Engineer: A phenylalanine sits at the very end of our target, a bacterial BrnT family toxin, and the starting nanobody is modelled against it.

The target sequence: MCFLRRCQSPQWDESFDPAEDLSNQGKHGVSLALAVELDWEAARVWVDERIEYGEARMIALAPKTGILYYVAFVDRSRARRIISLRHANRREVKHYVQRF

The starting nanobody: QVQLQESGGGLVQPGGSLRLSCAASGDISKFVLMGWYRQSPGKQRELVATIFSGGNTYHVYSVKGRFTISRENAKNAWYLQMNSLKPEDTGVYYCHALLSRLRNSWGQGTQVTVSS

This is the structural model for those sequences.
Amino acid sequence: MCFLRRCQSPQWDESFDPAEDLSNQGKHGVSLALAVELDWEAARVWVDERIEYGEARMIALAPKTGILYYVAFVDRSRARRIISLRHANRREVKHYVQRF
Amino acid sequence: QVQLQESGGGLVQPGGSLRLSCAASGDISKFVLMGWYRQSPGKQRELVATIFSGGNTYHVYSVKGRFTISRENAKNAWYLQMNSLKPEDTGVYYCHALLSRLRNSWGQGTQVTVSS
Repeated sequence: MCFLRRCQSPQWDESFDPAEDLSNQGKHGVSLALAVELDWEAARVWVDERIEYGEARMIALAPKTGILYYVAFVDRSRARRIISLRHANRREVKHYVQRF
Repeated sequence: QVQLQESGGGLVQPGGSLRLSCAASGDISKFVLMGWYRQSPGKQRELVATIFSGGNTYHVYSVKGRFTISRENAKNAWYLQMNSLKPEDTGVYYCHALLSRLRNSWGQGTQVTVSS
């Protein structure tokens, strides 16, 4: 736990598998490392009900510099493993903006 | 502490055009997105269009090709150009801004009436 206002430790230790990162870059043109730059405070997050192995898989729609991204990840304790990351599609943009 | 004010509404014939403007006062340097919503009598408020701080836009299907959201980078203002207006576009149009930490600001609304 960080007690200082100026502490920049994320609530999560973000990580990714290098092989998954190469695959993500090939498929989507984006590195999983981008996840550290997302505005998670403006993210909309839910559980990915299509995947039910022993850890809950999560989906977030989160902006970076006015661009909306889709990210799949798994949280365990204080570790966040980024599984995939790409630009949000039209349906996902609608989901993010449709209600305020 | 952001305040929004719409203008440019009015009465127009079907097929006509209007341009709505939204002026922001206060600090919008941390905005995530800005948008337009509308509410017709007896219906819920619905999204019309959004522009993200990076310039990407989204328009709902019913207005795509007819309405265009835009922003002037040198001004605290964004616009909705409405062409080929139809009676079903009638309603109160609200501008909206989403700031960091999910803080929302809304305008008071401007009436658009498309009379047949």

What surrounds that residue?

Analyst: Target Phe100 meets binder Leu33, His96, Leu98, Asn104 and Trp106, numbered sequentially along each chain rather than by an antibody scheme. The binder's CDR2 lies against the preceding target helix and the loop around target Gly66. Every structure and outcome here is computed, with nothing measured in a lab.

Engineer: The first binder mutant is p.His96Tyr, in CDR3, where the histidine rests against target Phe100. What happens?

Analyst: Predicted binding is greatly reduced, and no reliable pose emerges. The larger ring may not fit beside target Phe100.

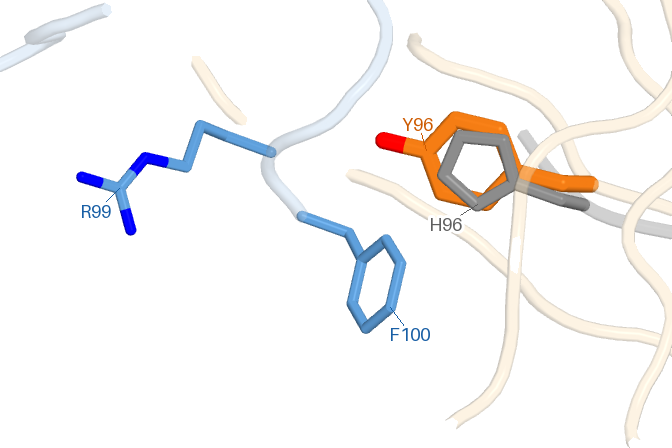
Binder edit p.His96Tyr near target Arg99 and Phe100, with the old side chain gray, the new one orange and target residues blue. In every panel, a dashed line is a polar contact in that particular model; the text counts only contacts that most of the models share.

Engineer: What about p.Tyr58His + p.Leu98Ile? The CDR2 tyrosine lies along target Arg90, Val93 and Lys94, and the CDR3 leucine touches target Phe100.

Analyst: The pair underperforms the starting design in silico by a wide margin. The binder cannot be placed with confidence, and neither edit can be blamed alone.

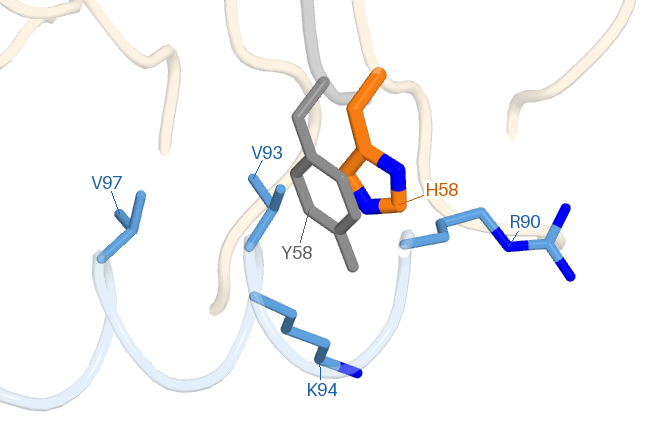
Binder edit p.Tyr58His with target Arg90, Val93, Lys94 and Val97.

Engineer: And p.Asn104Gln, another CDR3 neighbour of target Phe100?

Analyst: Predicted binding is improved, making this the running best. Glutamine touches the same ring, and its extra methylene perhaps lets it settle more snugly while keeping a polar tip.

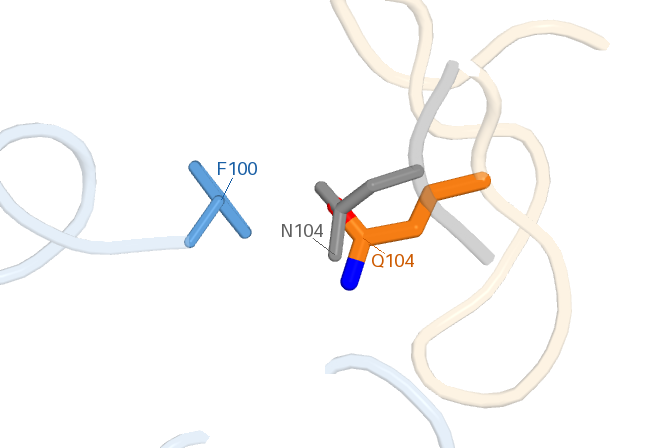
Binder edit p.Asn104Gln beside target Phe100.

Engineer: On that background, p.Tyr58Leu replaces the ring lying on target Arg90, Val93 and Lys94. How does it fare?

Analyst: It is predicted to weaken binding and is dropped. Leucine reaches the same residues, but a flat tyrosine ring probably covers the valine and the long arginine and lysine stems better.

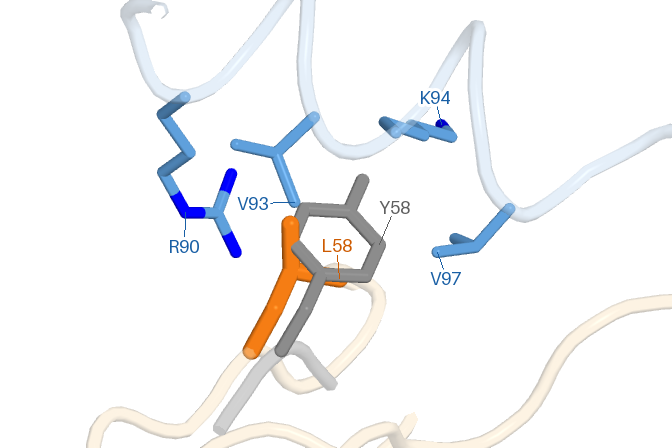
Binder edit p.Tyr58Leu with target Arg90, Val93, Lys94 and Val97.

Engineer: Next is p.Phe52Tyr + p.Gly54Arg, in CDR2. The phenylalanine contacts target Gly66, Val93 and Val97, while the glycine grazes target Thr65 and Gly66.

Analyst: Predicted binding is sharply reduced, with no trustworthy pose. A hydroxyl among valines could be costly, as could a long side chain against the target loop, but this mutant cannot separate the two.

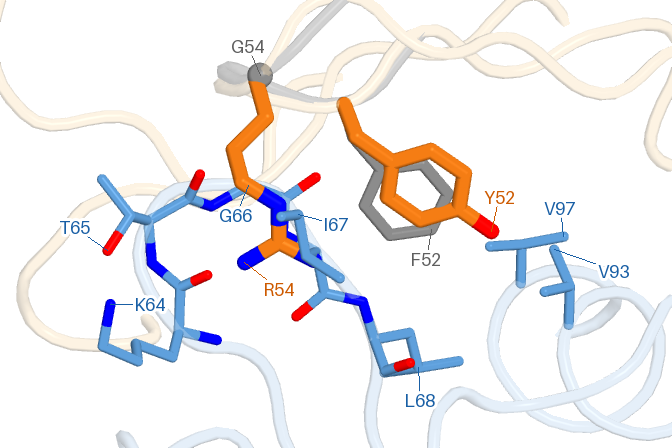
Binder edits p.Phe52Tyr + p.Gly54Arg laid onto the earlier pose, with target Thr65, Gly66, Val93 and Val97.

Engineer: How about p.Ser53Thr + p.Arg101His? The CDR2 serine brushes target Thr65 and Gly66. The CDR3 arginine, initially salt-bridged to target Glu41, simply leans on it in the running best.

Analyst: This mutant outperforms the running best in silico, and both edits carry forward. Threonine just reaches target Gly66, and histidine stays against target Glu41. Nearby, binder Phe52 gains contact with target Leu68, and binder Gly54 forms a backbone-to-backbone hydrogen bond with target Gly66. CDR2 seems better seated, though the credit belongs to the pair.

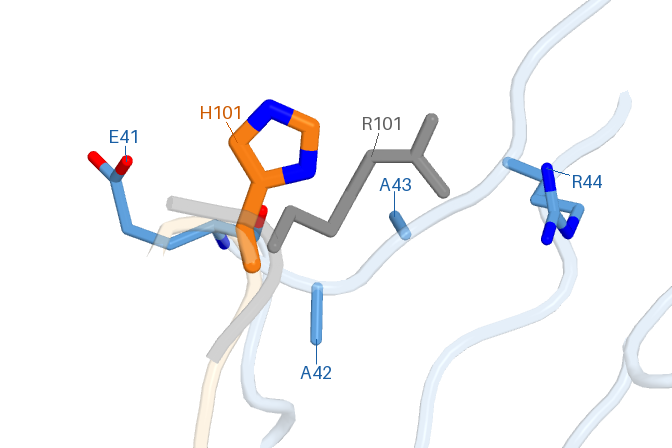
Binder edit p.Arg101His with target Glu41, Ala42, Ala43 and Arg44.

Engineer: Then comes p.Leu102Asn in CDR3. That leucine touches target Ala42 in the starting design but now has no stable partner.

Analyst: The edit is predicted to strengthen binding and joins the running best. Asparagine settles against target Glu41 and Ala42, and binder Tyr37 now reaches target Phe100. A small, neutral, polar side chain plausibly suits this acidic loop.

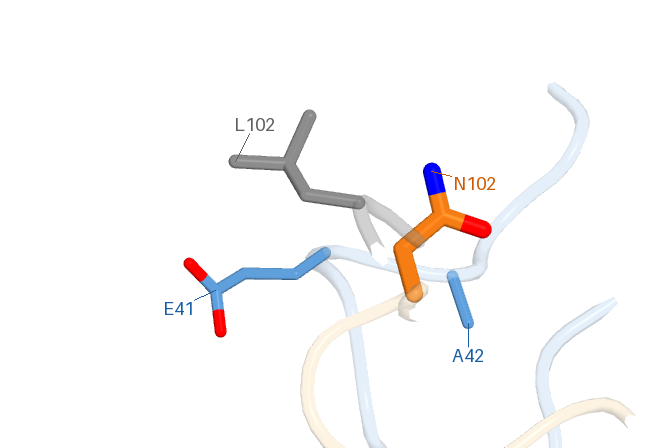
Binder edit p.Leu102Asn with target Glu41 and Ala42.

Engineer: What does p.Gln104Leu do to the glutamine's place beside target Phe100?

Analyst: Predicted binding is reduced substantially. Leucine still touches the ring, and binder Asn102 gains a hydrogen bond to target Arg99. However, binder Leu47 loses target Gln98, and the backbone hydrogen bond from binder His101 to target Asp39 disappears. The branched, nonpolar side chain may shift how the binder sits.

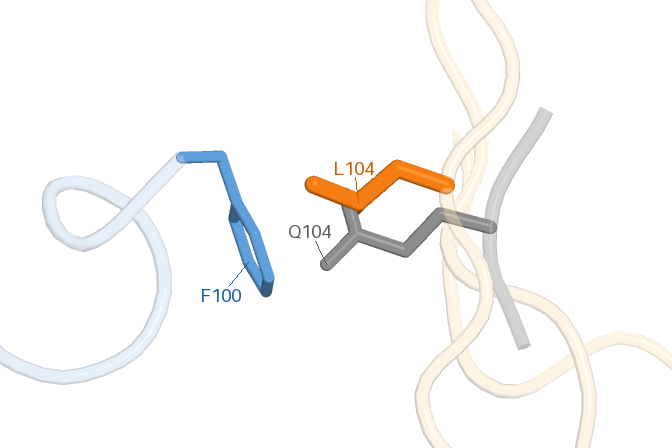
Binder edit p.Gln104Leu beside target Phe100.

Engineer: And p.Gly54Trp + p.Gln104Phe? The glycine bonds to the backbone of target Gly66, and the glutamine flanks target Phe100.

Analyst: Together they are predicted to weaken binding severely. No dependable pose remains to inspect. Crowding by either new ring is possible.

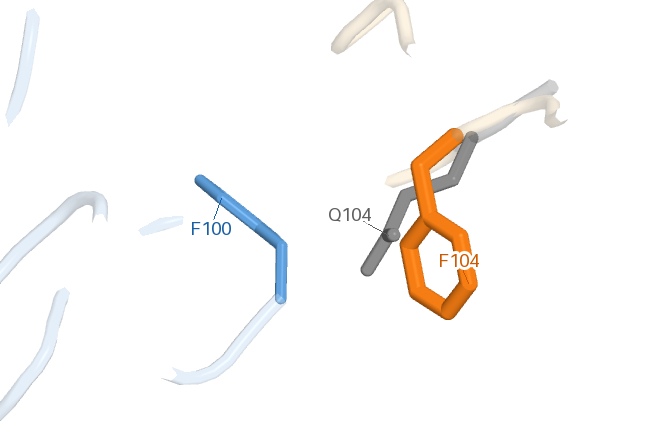
Binder edit p.Gln104Phe laid onto the earlier pose, beside target Phe100.

Engineer: Take p.Gly54Ser alone, at that same backbone link to target Gly66.

Analyst: It underperforms the running best in silico. Serine hydrogen-bonds to the backbone of target Gly66 and touches target Ile67, but binder Phe52 loses target Val97. Even a small side chain may disturb the fit of CDR2.

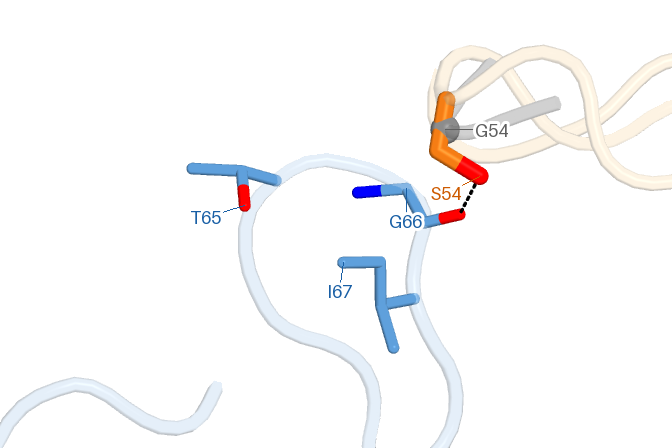
Binder edit p.Gly54Ser with target Thr65, Gly66 and Ile67.

Engineer: What if the glycine facing target Gly66 changes through p.Gly54His?

Analyst: Predicted binding is greatly reduced. The backbone bond survives, and histidine adds packing against target Gly66 and Ile67, so the contacts do not explain the loss. Perhaps this turn needs a backbone shape that glycine adopts most easily.

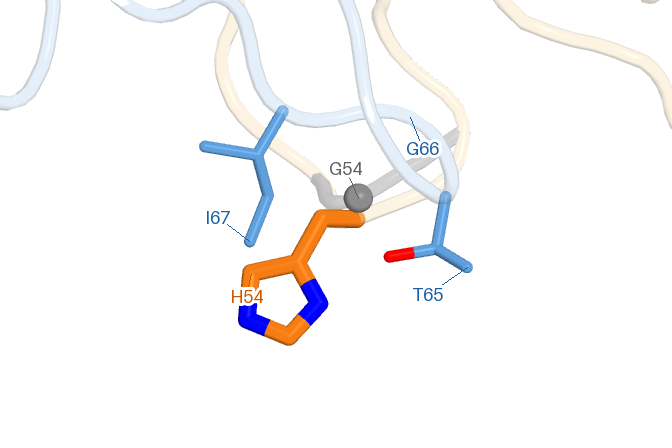
Binder edit p.Gly54His with target Thr65, Gly66 and Ile67.

Engineer: How does p.Tyr58Trp fare, where tyrosine covers target Arg90, Val93 and Lys94?

Analyst: It underperforms heavily in silico. Tryptophan keeps those partners, while binder Leu47 parts from target Gln98. The bulkier ring might alter the binder's seating along the helix.

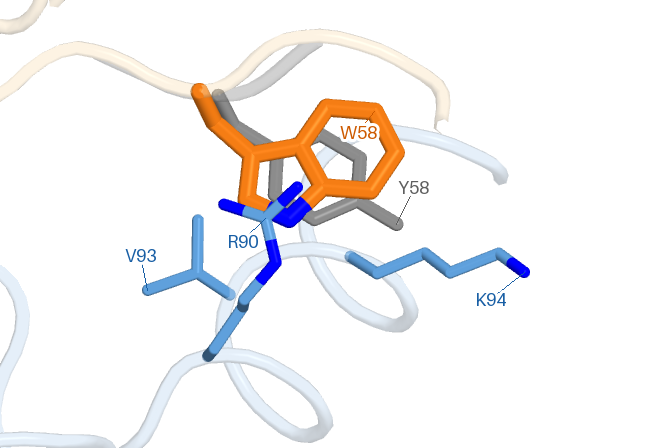
Binder edit p.Tyr58Trp with target Arg90, Val93 and Lys94.

Engineer: Now p.Tyr58His + p.Asn102Leu changes that same helix-facing tyrosine, along with the asparagine against target Glu41 and Ala42.

Analyst: This combination is predicted to weaken binding greatly. Histidine keeps target Val93 and Lys94 but misses Arg90, and leucine finds no lasting contact. Backbone hydrogen bonds also go, from binder His59 to target Arg90 and from binder His101 to target Asp39. Both regions appear to loosen, though each edit's share is unknown.

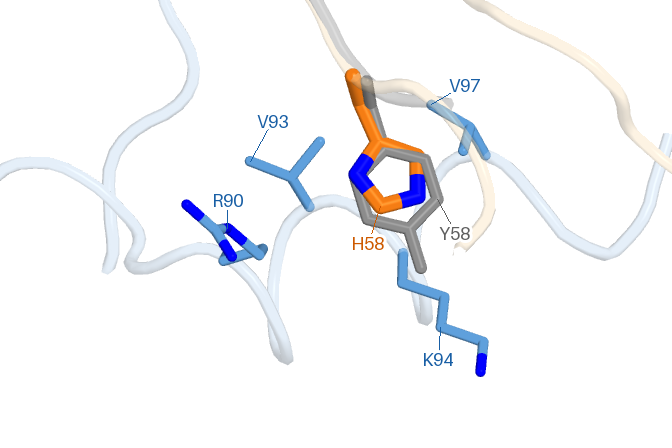
Binder edit p.Tyr58His with target Arg90, Val93, Lys94 and Val97.

Engineer: What about p.Asn102Asp, again where the amide meets target Glu41 and Ala42?

Analyst: Predicted binding is steeply reduced. Aspartate makes no consistent contact, binder His101 loses its bond to target Asp39, and binder Leu47 loses target Gln98. Since the shape hardly changes, repulsion from target Asp39 and Glu41 is a likely cause.

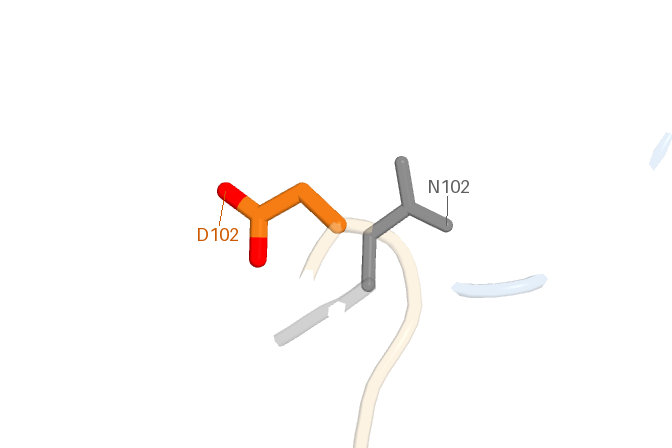
Binder edit p.Asn102Asp, with the old binder laid onto the new pose and no target residue near enough to draw.

Engineer: Consider p.Gly54Asn + p.Asn56Thr in CDR2. The glycine has its backbone bond to target Gly66, and the asparagine skims target Val93.

Analyst: In silico, the pair underperforms by a long way. Binder Asn54 touches target Gly66 and Ile67 without that bond, threonine has no regular partner, and binder Phe52 loses target Val97. This resembles the other glycine replacements, although the threonine could contribute.

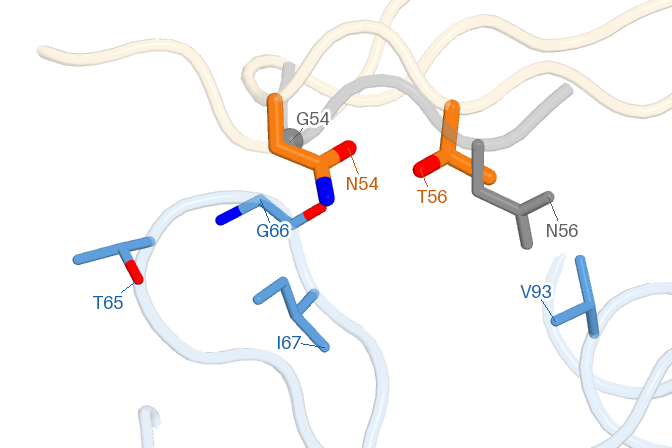
Binder edits p.Gly54Asn + p.Asn56Thr with target Thr65, Gly66, Ile67 and Val93.

Engineer: And p.Val32Asn in CDR1, where valine sits against target Pro63?

Analyst: Predicted binding is essentially unchanged, so valine stays. Asparagine keeps the proline contact and adds a hydrogen bond to the backbone of target Gly66, while binder Tyr37 loses target Phe100. The gain and loss may cancel.

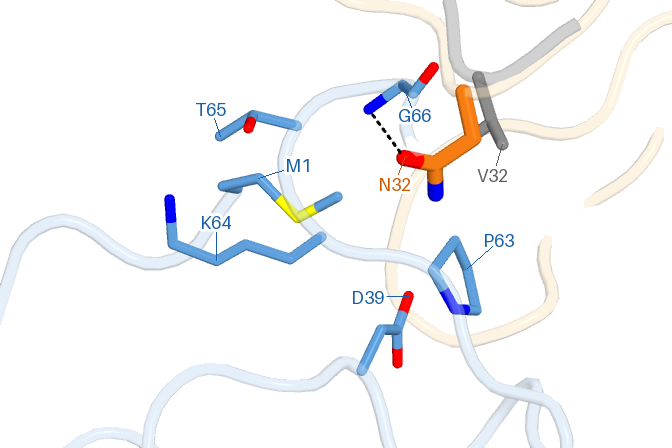
Binder edit p.Val32Asn with target Pro63, Lys64, Thr65 and Gly66.

Engineer: Which design comes out best overall?

Analyst: The one carrying p.Ser53Thr + p.Arg101His + p.Leu102Asn + p.Asn104Gln. Its predicted binding is greatly improved over the start, and its interface is modelled with confidence.

Its sequence: QVQLQESGGGLVQPGGSLRLSCAASGDISKFVLMGWYRQSPGKQRELVATIFTGGNTYHVYSVKGRFTISRENAKNAWYLQMNSLKPEDTGVYYCHALLSHNRQSWGQGTQVTVSS

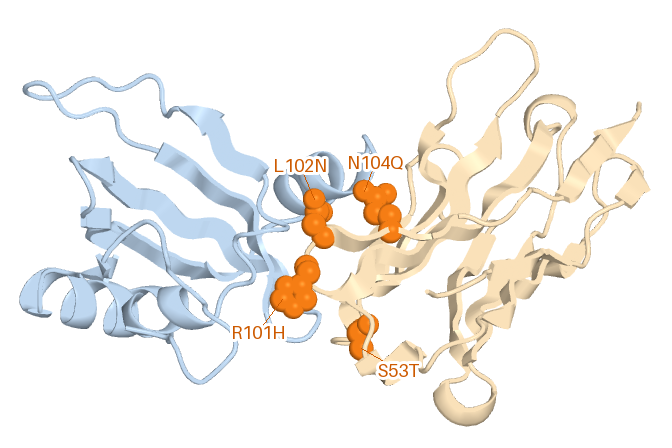
The final complex, with the target pale blue, the binder pale orange and side chains that differ from the start as orange spheres.

Engineer: So what does this target want from a binder?

Analyst: The predictions favor a close-fitting cradle for target Phe100, made of binder Leu33, Tyr37, His96, Leu98, Gln104 and Trp106, with binder Arg45 bonding to its backbone. Within that cradle they prefer histidine to tyrosine at 96, and glutamine to asparagine or leucine at 104.

Along the target helix, binder Leu47, Thr50 and Phe52 cover target Val97, while binder Tyr58 spans target Arg90, Val93 and Lys94 and is favored over leucine or tryptophan. At the target loops, the predictions favor glycine at binder position 54, bonded to target Gly66, and a neutral amide at binder position 102, beside target Glu41. Binder Thr53 and His101 are supported only as a pair.

They argue against a side chain at binder position 54, negative charge at 102, and bigger rings at 58 or 96. The modelled gains come from modest changes in length and polarity, and an added contact does not by itself make a better design.